# A minibinder against a YhcH/YjgK/YiaL family protein

The binder covered a surface of strands and bordering loops, where aromatic and aliphatic side chains lay among charged ones. The target was a YhcH/YjgK/YiaL family protein from Candidatus Scalindua sp.

Target sequence: MIIDRVEYCGCYPYGSAWNRAFTFLRTVTPNSEETKYEIQGDDIHAIISSYNTKEPHKFEAHREYVDIQCILEGQELIESTTLNELAVDIPYDSEKDVAFYLKSDSWKTISHLLPGIFIVFFPHDAHMPGVSVGDSPAFVKKVVVKIKAELLRL

Starting binder, 85 residues: GLEDQVKFDPEIFLMPINSLKDLDDNLENQIGVFAYKVGKIIEKYIAEGGKGKEEFEEAILREIIKFQKFLKFVKEERKKLEAQQ

Computed backbone of the complex, before any changes:
């Protein structure tokens, strides 16, 4: 997984799909419509949504797409580890490109996601987004850019 | 009207709904989001001295319509989950 400031996205030589994703991300604001956006058909698309943060829950992972996640309003913790550390809870759904995994006592990284920060989850990265920073649920508006994993192997 | 213009795409909710508990948790979460958004629209209207009444009314109606479409989705998902029992 990668976590960095959005201003440093140019340090990553992932090619045109990466550049298109960050070109889109520069246009997004807290007032952007919550819907699906097509950047390059389904190969590169984005989802803007809102939710309240919650207590730790389940890890998720994707097989076909890489996630680039940015906060538009609010903040959250994201827990992550490698997929091989976890037991399956909900089997892979090919229509939604997601599988869910049980929490484990293995190692993990805890990332604090704030506006101006991006985080990248590859197919081998299991992640648990939307975890409360404090003891109470809080509003978050987030953009997730999804890039077909094959487009980042250039 | 406005109902036809307001879009709701259930695919933006990334959590699969595999149980009645999952559905209830999602519903509770989105009730909180709705309350927060309506509150922010009202706060803005008050802070601007009640200017832009038509924009304020439309913003509120858009949030209500989105939430109504979400509730319809919840009702349909409940039927599917109950049929799987």
């Amino acid at each position: 997984m990668i976590i960095d400031r959005v201003e440093y996205c140019g340090c990553y030589p992932y090619g045109s799909a990466w550049n298109r994703a960050f070109t889109f991300l520069r246009t997004v604001t807290p007032n952007s419509e919550e819907t699906k956006y097509e950047i390059q058909g389904d190969d590169i698309h984005a989802i803007i949504s809102s939710y309240n943060t919650k207590e730790p829950h389940k890890f998720e992972a994707h097989r076909e797409y890489v996630d680039i996640q940015c906060i538009l309003e609010g903040q959250e913790l994201i827990e992550s580890t490698t997929l091989n550390e976890l037991a399956v809870d909900i089997p892979y759904d090919s229509e939604k490109d997601v599988a869910f995994y049980l929490k484990s006592d293995s190692w993990k990284t805890i990332s604090h996601l704030l506006p101006g920060i991006f985080i990248v989850f590859f197919p081998h990265d299991a992640h648990m987004p939307g975890v409360s920073v404090g003891d109470s649920p809080a509003f978050v508006k987030k953009v997730v850019v999804k890039i077909k994993a094959e487009l980042l192997r250039l | 009207g406005l109902e036809d213009q307001v879009k709701f795409d259930p695919e933006i909710f990334l959590m699969p709904i595999n149980s009645l508990k999952d559905l209830d948790d999602n519903l509770e979460n989105q009730i909180g989001v709705f309350a927060y958004k309506v509150g922010k629209i009202i706060e803005k209207y008050i802070a601007e001295g009640g200017k832009g009444k038509e924009e304020f009314e439309e913003a509120i109606l858009r949030e209500i319509i989105k939430f109504q479409k979400f509730l319809k989705f919840v009702k349909e998902e409940r039927k599917k989950l109950e049929a799987q029992q």

All structures, and every gain, loss or tie described here, were computed rather than measured. Each round modified the best design so far, called the reference.

## Round 1: Lys7Ser

The Lys7Ser variant was predicted to lose affinity. Neither residue at this loop position held the target steadily, but binder Ile12 lost contact with target Ile47, suggesting an indirect effect.

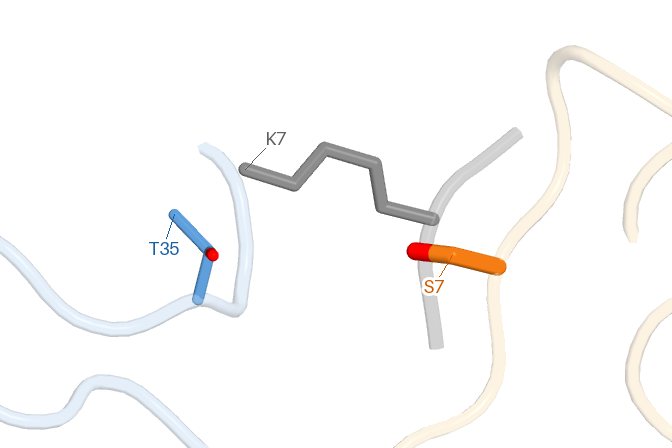
Lys7Ser near target Thr35, with the old side chain gray, the new one orange and target residues blue. The close-ups each come from a single predicted structure, whose polar contacts are dashed; only those that persist from model to model count as bonds in the text.

## Round 2: Asn29Thr

Introducing Asn29Thr into helix 2 greatly impaired predicted binding. Asparagine had hydrogen-bonded to the backbone of target Asn52. Threonine lay against target Tyr51 and Asn52 without that bond, probably because its shorter side chain could not replace the amide.

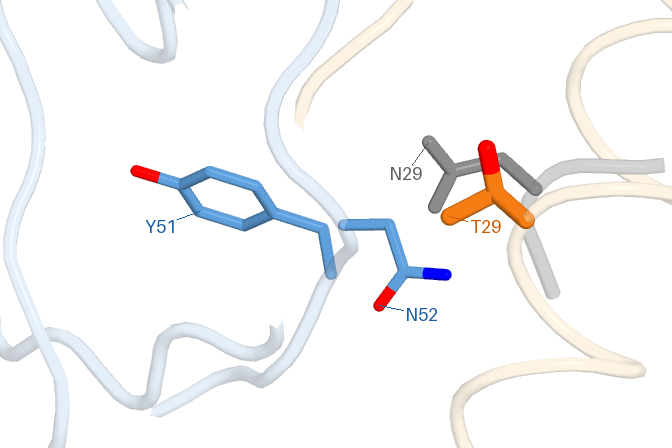
Asn29Thr with target Tyr51 and Asn52.

## Round 3: Ile12Tyr

Ile12Tyr left the reference the better predicted binder. In helix 1, isoleucine had rested against target Thr35 and Ile47; tyrosine kept Ile47 but exchanged Thr35 for Lys36. Binder Lys66 gained a salt bridge to target Glu34, yet the site seemed to prefer a smaller aliphatic group.

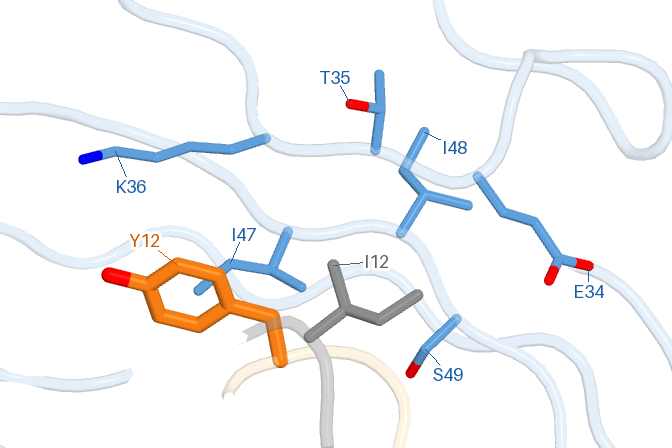
Ile12Tyr with target Thr35, Lys36 and Ile47.

## Round 4: Ile12Gly, Pro16Arg and Val33Arg

Together, Ile12Gly, Pro16Arg and Val33Arg made for a much worse predicted binder, which could not be placed reliably. Besides deleting the side chain at position 12, they put charges where proline had met target Phe100 and valine had met Ser50 and Tyr51. Any of the three could have been responsible.

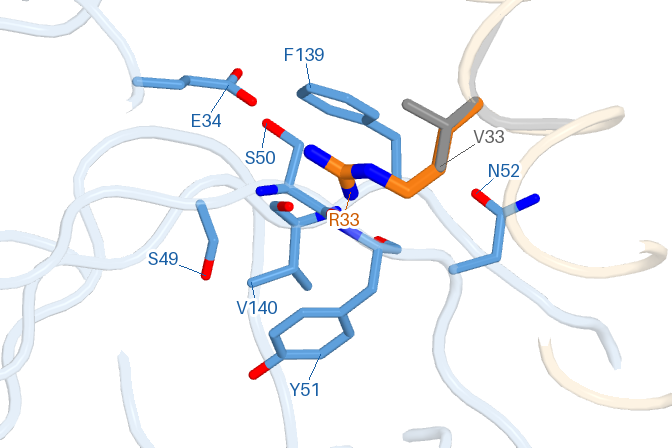
Val33Arg overlaid on the earlier pose, near target Ser50, Tyr51 and Phe139.

## Round 5: Asp9Asn

With Asp9Asn, the predicted interface improved, and the variant became the reference. This loop residue had grazed target Lys36 and now also brushed Thr35. The gains lay elsewhere: binder Ile12 and Ile17 formed backbone hydrogen bonds with target Ser49 and Lys96, respectively, and binder Leu14 reached target Val144. Removing the charge may have let this segment settle differently.

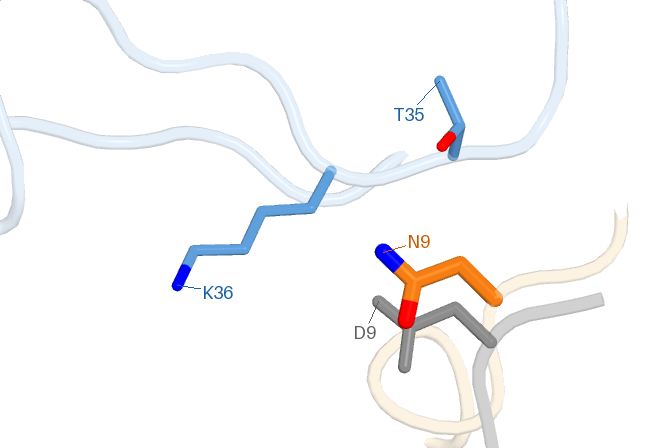
Asp9Asn with target Thr35 and Lys36.

## Round 6: Pro16Tyr

The Pro16Tyr variant was expected to lose much of its affinity. Proline in helix 1 had nestled against target Val98 and Phe100, whereas tyrosine yielded no dependable model of the complex. The larger ring may not have fitted among these particular neighbours.

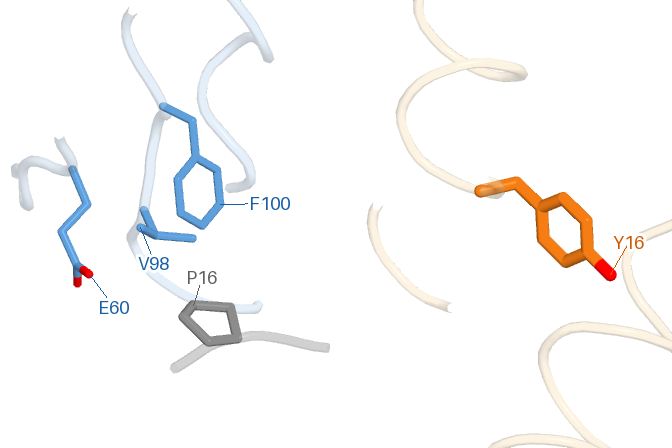
Pro16Tyr overlaid on the earlier pose, with target Glu60, Val98 and Phe100.

## Round 7: Asn29His

Asn29His severely impaired modelled binding. The binder's placement became uncertain, leaving no evidence that histidine could preserve the bond to the target Asn52 backbone. Like threonine, it presumably lacked the geometry of asparagine's amide.

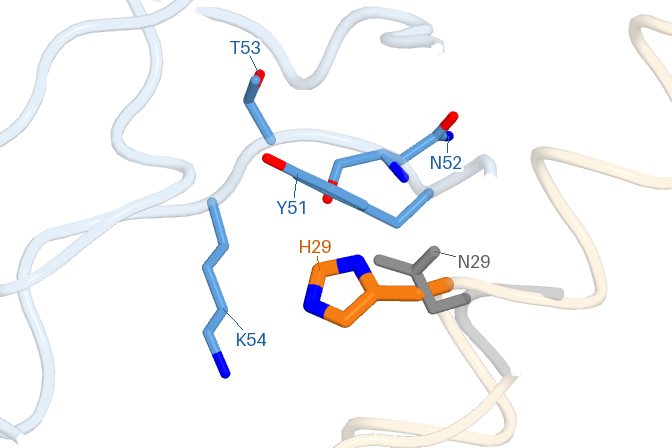
Asn29His with target Tyr51, Asn52 and Thr53.

## Round 8: Lys7Tyr, Ile12Met and Leu14Arg

The reference was predicted to outperform the combination of Lys7Tyr, Ile12Met and Leu14Arg. Tyrosine met target Thr35, methionine shifted from Thr35 and Ile47 toward Glu34, and arginine traded nonpolar contacts with Ile47 and Val144 for salt bridges to Glu60 and Asp67. The backbone bonds of binder residues 12 and 17 disappeared, as did the contact of binder Pro16 with target Val98. The new ion pairs apparently did not repay these losses.

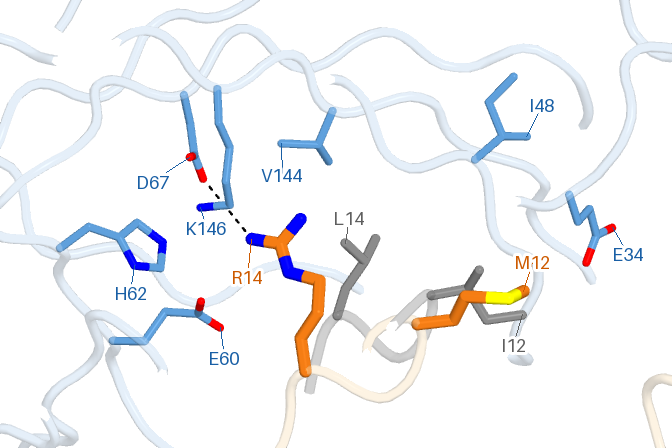
Leu14Arg and Ile12Met with target Glu34, Glu60, Asp67 and Val144.

## Round 9: Met15Leu, Pro16Tyr and Lys79Glu

Met15Leu, Pro16Tyr and Lys79Glu made for a better predicted binder and the next reference. Methionine had only skimmed the target, but leucine lay against its Lys96 and Val98. Tyrosine met target Phe100 and hydrogen-bonded to Glu60, while position 79 in helix 3 remained unengaged.

Binder Leu14 gained a backbone bond to target Lys96 but left Ile47, and binder Ile12 lost its Thr35 contact and Ser49 bond. Since Pro16Tyr alone had fared badly, the tyrosine seemed to depend on its companions, plausibly the adjacent leucine.

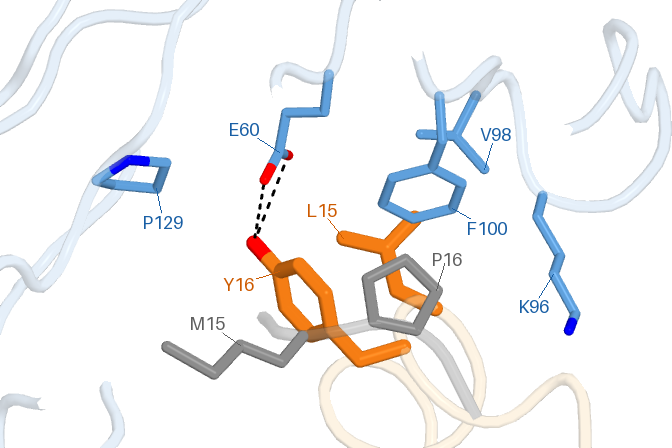
Met15Leu and Pro16Tyr with target Glu60, Lys96, Val98 and Phe100, the old binder overlaid on the new pose.

## Round 10: Leu14Phe, Val33Tyr and Lys37Arg

With Leu14Phe, Val33Tyr and Lys37Arg, the predicted interface was far poorer, and no reliable arrangement emerged. Leucine had bonded through its backbone, valine had fitted against target Ser50, Tyr51 and Phe139, and lysine had paired with Glu34 while leaning on Phe139. All three replacements were bulkier, so crowding was possible, though none was tested alone.

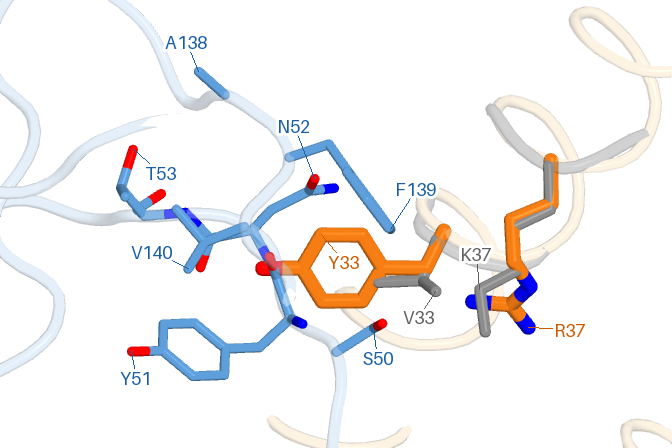
Val33Tyr and Lys37Arg overlaid on the earlier pose, near target Ser50, Tyr51 and Phe139.

## Round 11: Gly1Ser

The Gly1Ser variant was predicted to lose affinity sharply. Neither terminal residue engaged the target steadily, yet the binder shifted and its Tyr16 lost target Glu60 and Phe100. Local contacts did not explain the shift.

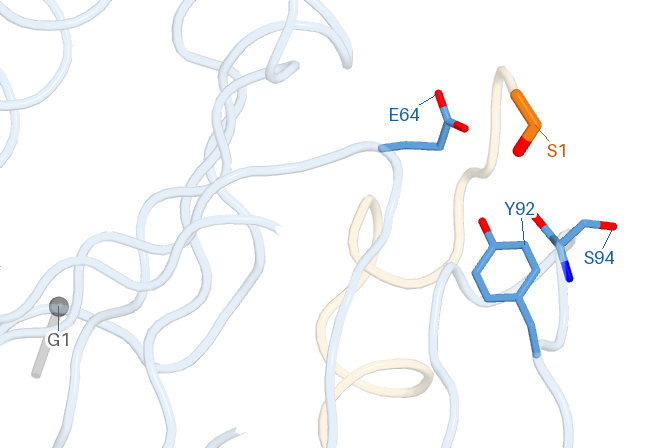
Gly1Ser with target Glu64, Tyr92 and Ser94, the old binder overlaid on the new pose.

## Round 12: Val33Glu

On its own, Val33Glu greatly impaired predicted binding and left the complex ill-defined. A carboxylate was probably costly where valine had sat beside target Tyr51 and Phe139, with target Glu34 nearby. The earlier arginine and tyrosine variants were also consistent with a small nonpolar site.

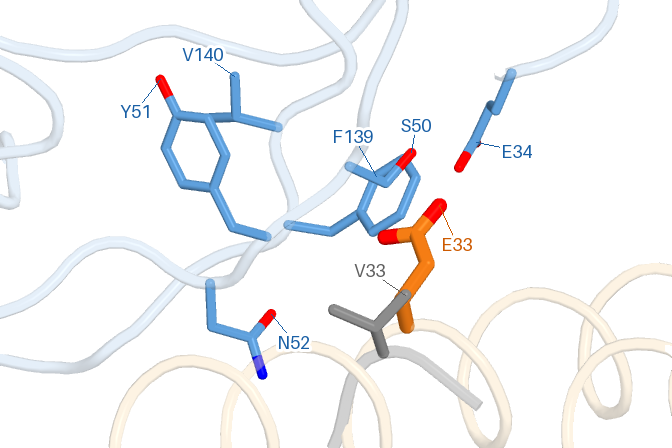
Val33Glu overlaid on the earlier pose, near target Glu34, Tyr51 and Phe139.

## Round 13: Leu14Ser

Leu14Ser roughly matched the reference in predicted binding and was not retained. Both residues bonded to target Lys96 through the backbone, which probably explained why the side chain could shrink.

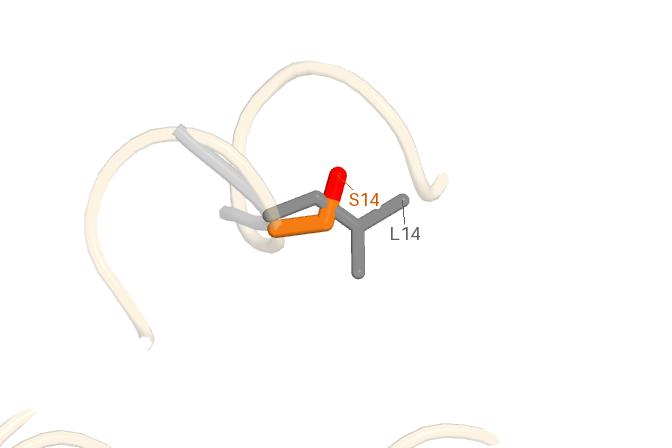
Leu14Ser, with no target residue close enough to draw.

## Round 14: Glu77Gln

Glu77Gln made for a much worse predicted binder, with no trustworthy placement. The helix 3 glutamate had made no lasting target contact, so the interface offered no explanation.

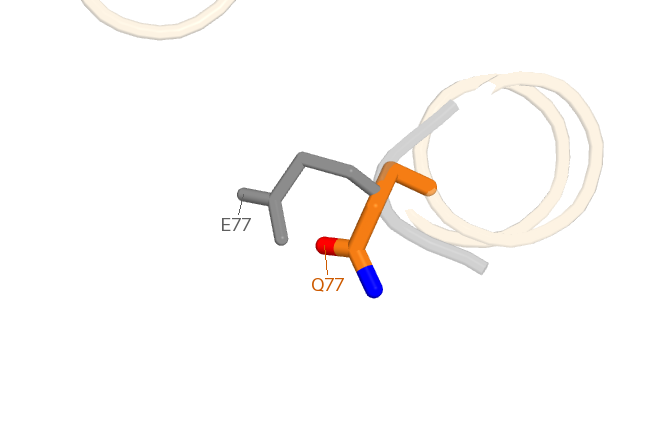
Glu77Gln, with no target residue within drawing range.

## Round 15: Leu15Ser, Tyr16Trp and Tyr36Asp

With Leu15Ser, Tyr16Trp and Tyr36Asp, the predicted interface deteriorated badly and could not be defined. The substitutions removed the leucine beside target Val98 and the hydroxyls bonding to Glu60 and Glu73. Aspartate also put a negative charge near Glu73, in place of a ring against Phe139. Their separate costs remained unknown.

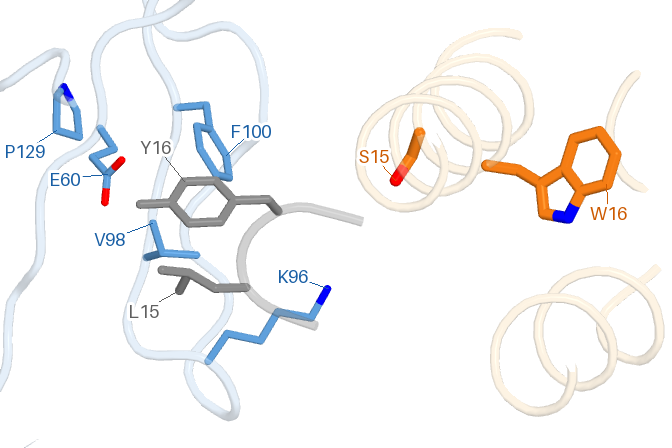
Leu15Ser and Tyr16Trp overlaid on the earlier pose, with target Glu60, Val98 and Phe100.

## Round 16: Gly1Ser, Asn26Glu and Lys66His

The variant with Gly1Ser, Asn26Glu and Lys66His was predicted to gain affinity and became the reference. None of these positions had held the target steadily, and afterwards only the histidine in helix 3 lightly met target Glu34. Binder Leu15 lost target Lys96. The contacts explained neither the gain nor why Gly1Ser was now tolerated.

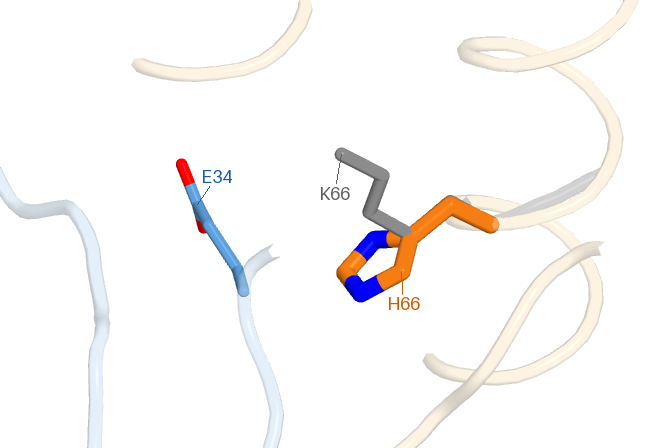
Lys66His beside target Glu34.

## The final design

The best design carried Gly1Ser, Asp9Asn, Met15Leu, Pro16Tyr, Asn26Glu, Lys66His and Lys79Glu. It was predicted to bind far better than the starting design, through a confidently modelled interface.

Final sequence: SLEDQVKFNPEIFLLYINSLKDLDDELENQIGVFAYKVGKIIEKYIAEGGKGKEEFEEAILREIIHFQKFLKFVKEEREKLEAQQ

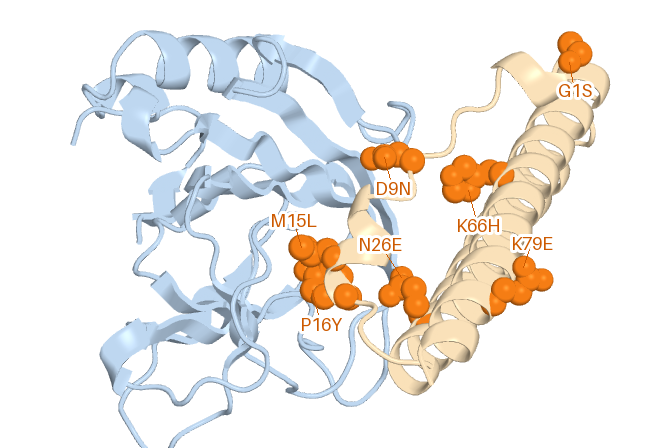
The final complex, with the target pale blue, the binder pale orange and substituted side chains as orange spheres.

## What the target wanted

On helix 2, the predictions favored asparagine at binder position 29, bonded to the target Asn52 backbone, and a small nonpolar residue at 33, against Tyr51 and Phe139. Binder Gln30, Tyr36 and Lys37 bonded to the target Ser50 backbone, Glu73 and Glu34, respectively, although none was varied alone.

Around helix 1, they favored isoleucine at 12 against target Ile47, and leucine at 15 together with tyrosine at 16 across Val98, Phe100 and Glu60. Binder residues 14 and 17 held target Lys96 through their backbones, and the neighbouring loop did better with asparagine than aspartate at 9.

The predictions argued against charge or bulk at 33, replacing Asn29, and introducing Tyr16 alone. They also favored keeping Lys7 and Glu77, a reminder that positions with little direct contact could still matter.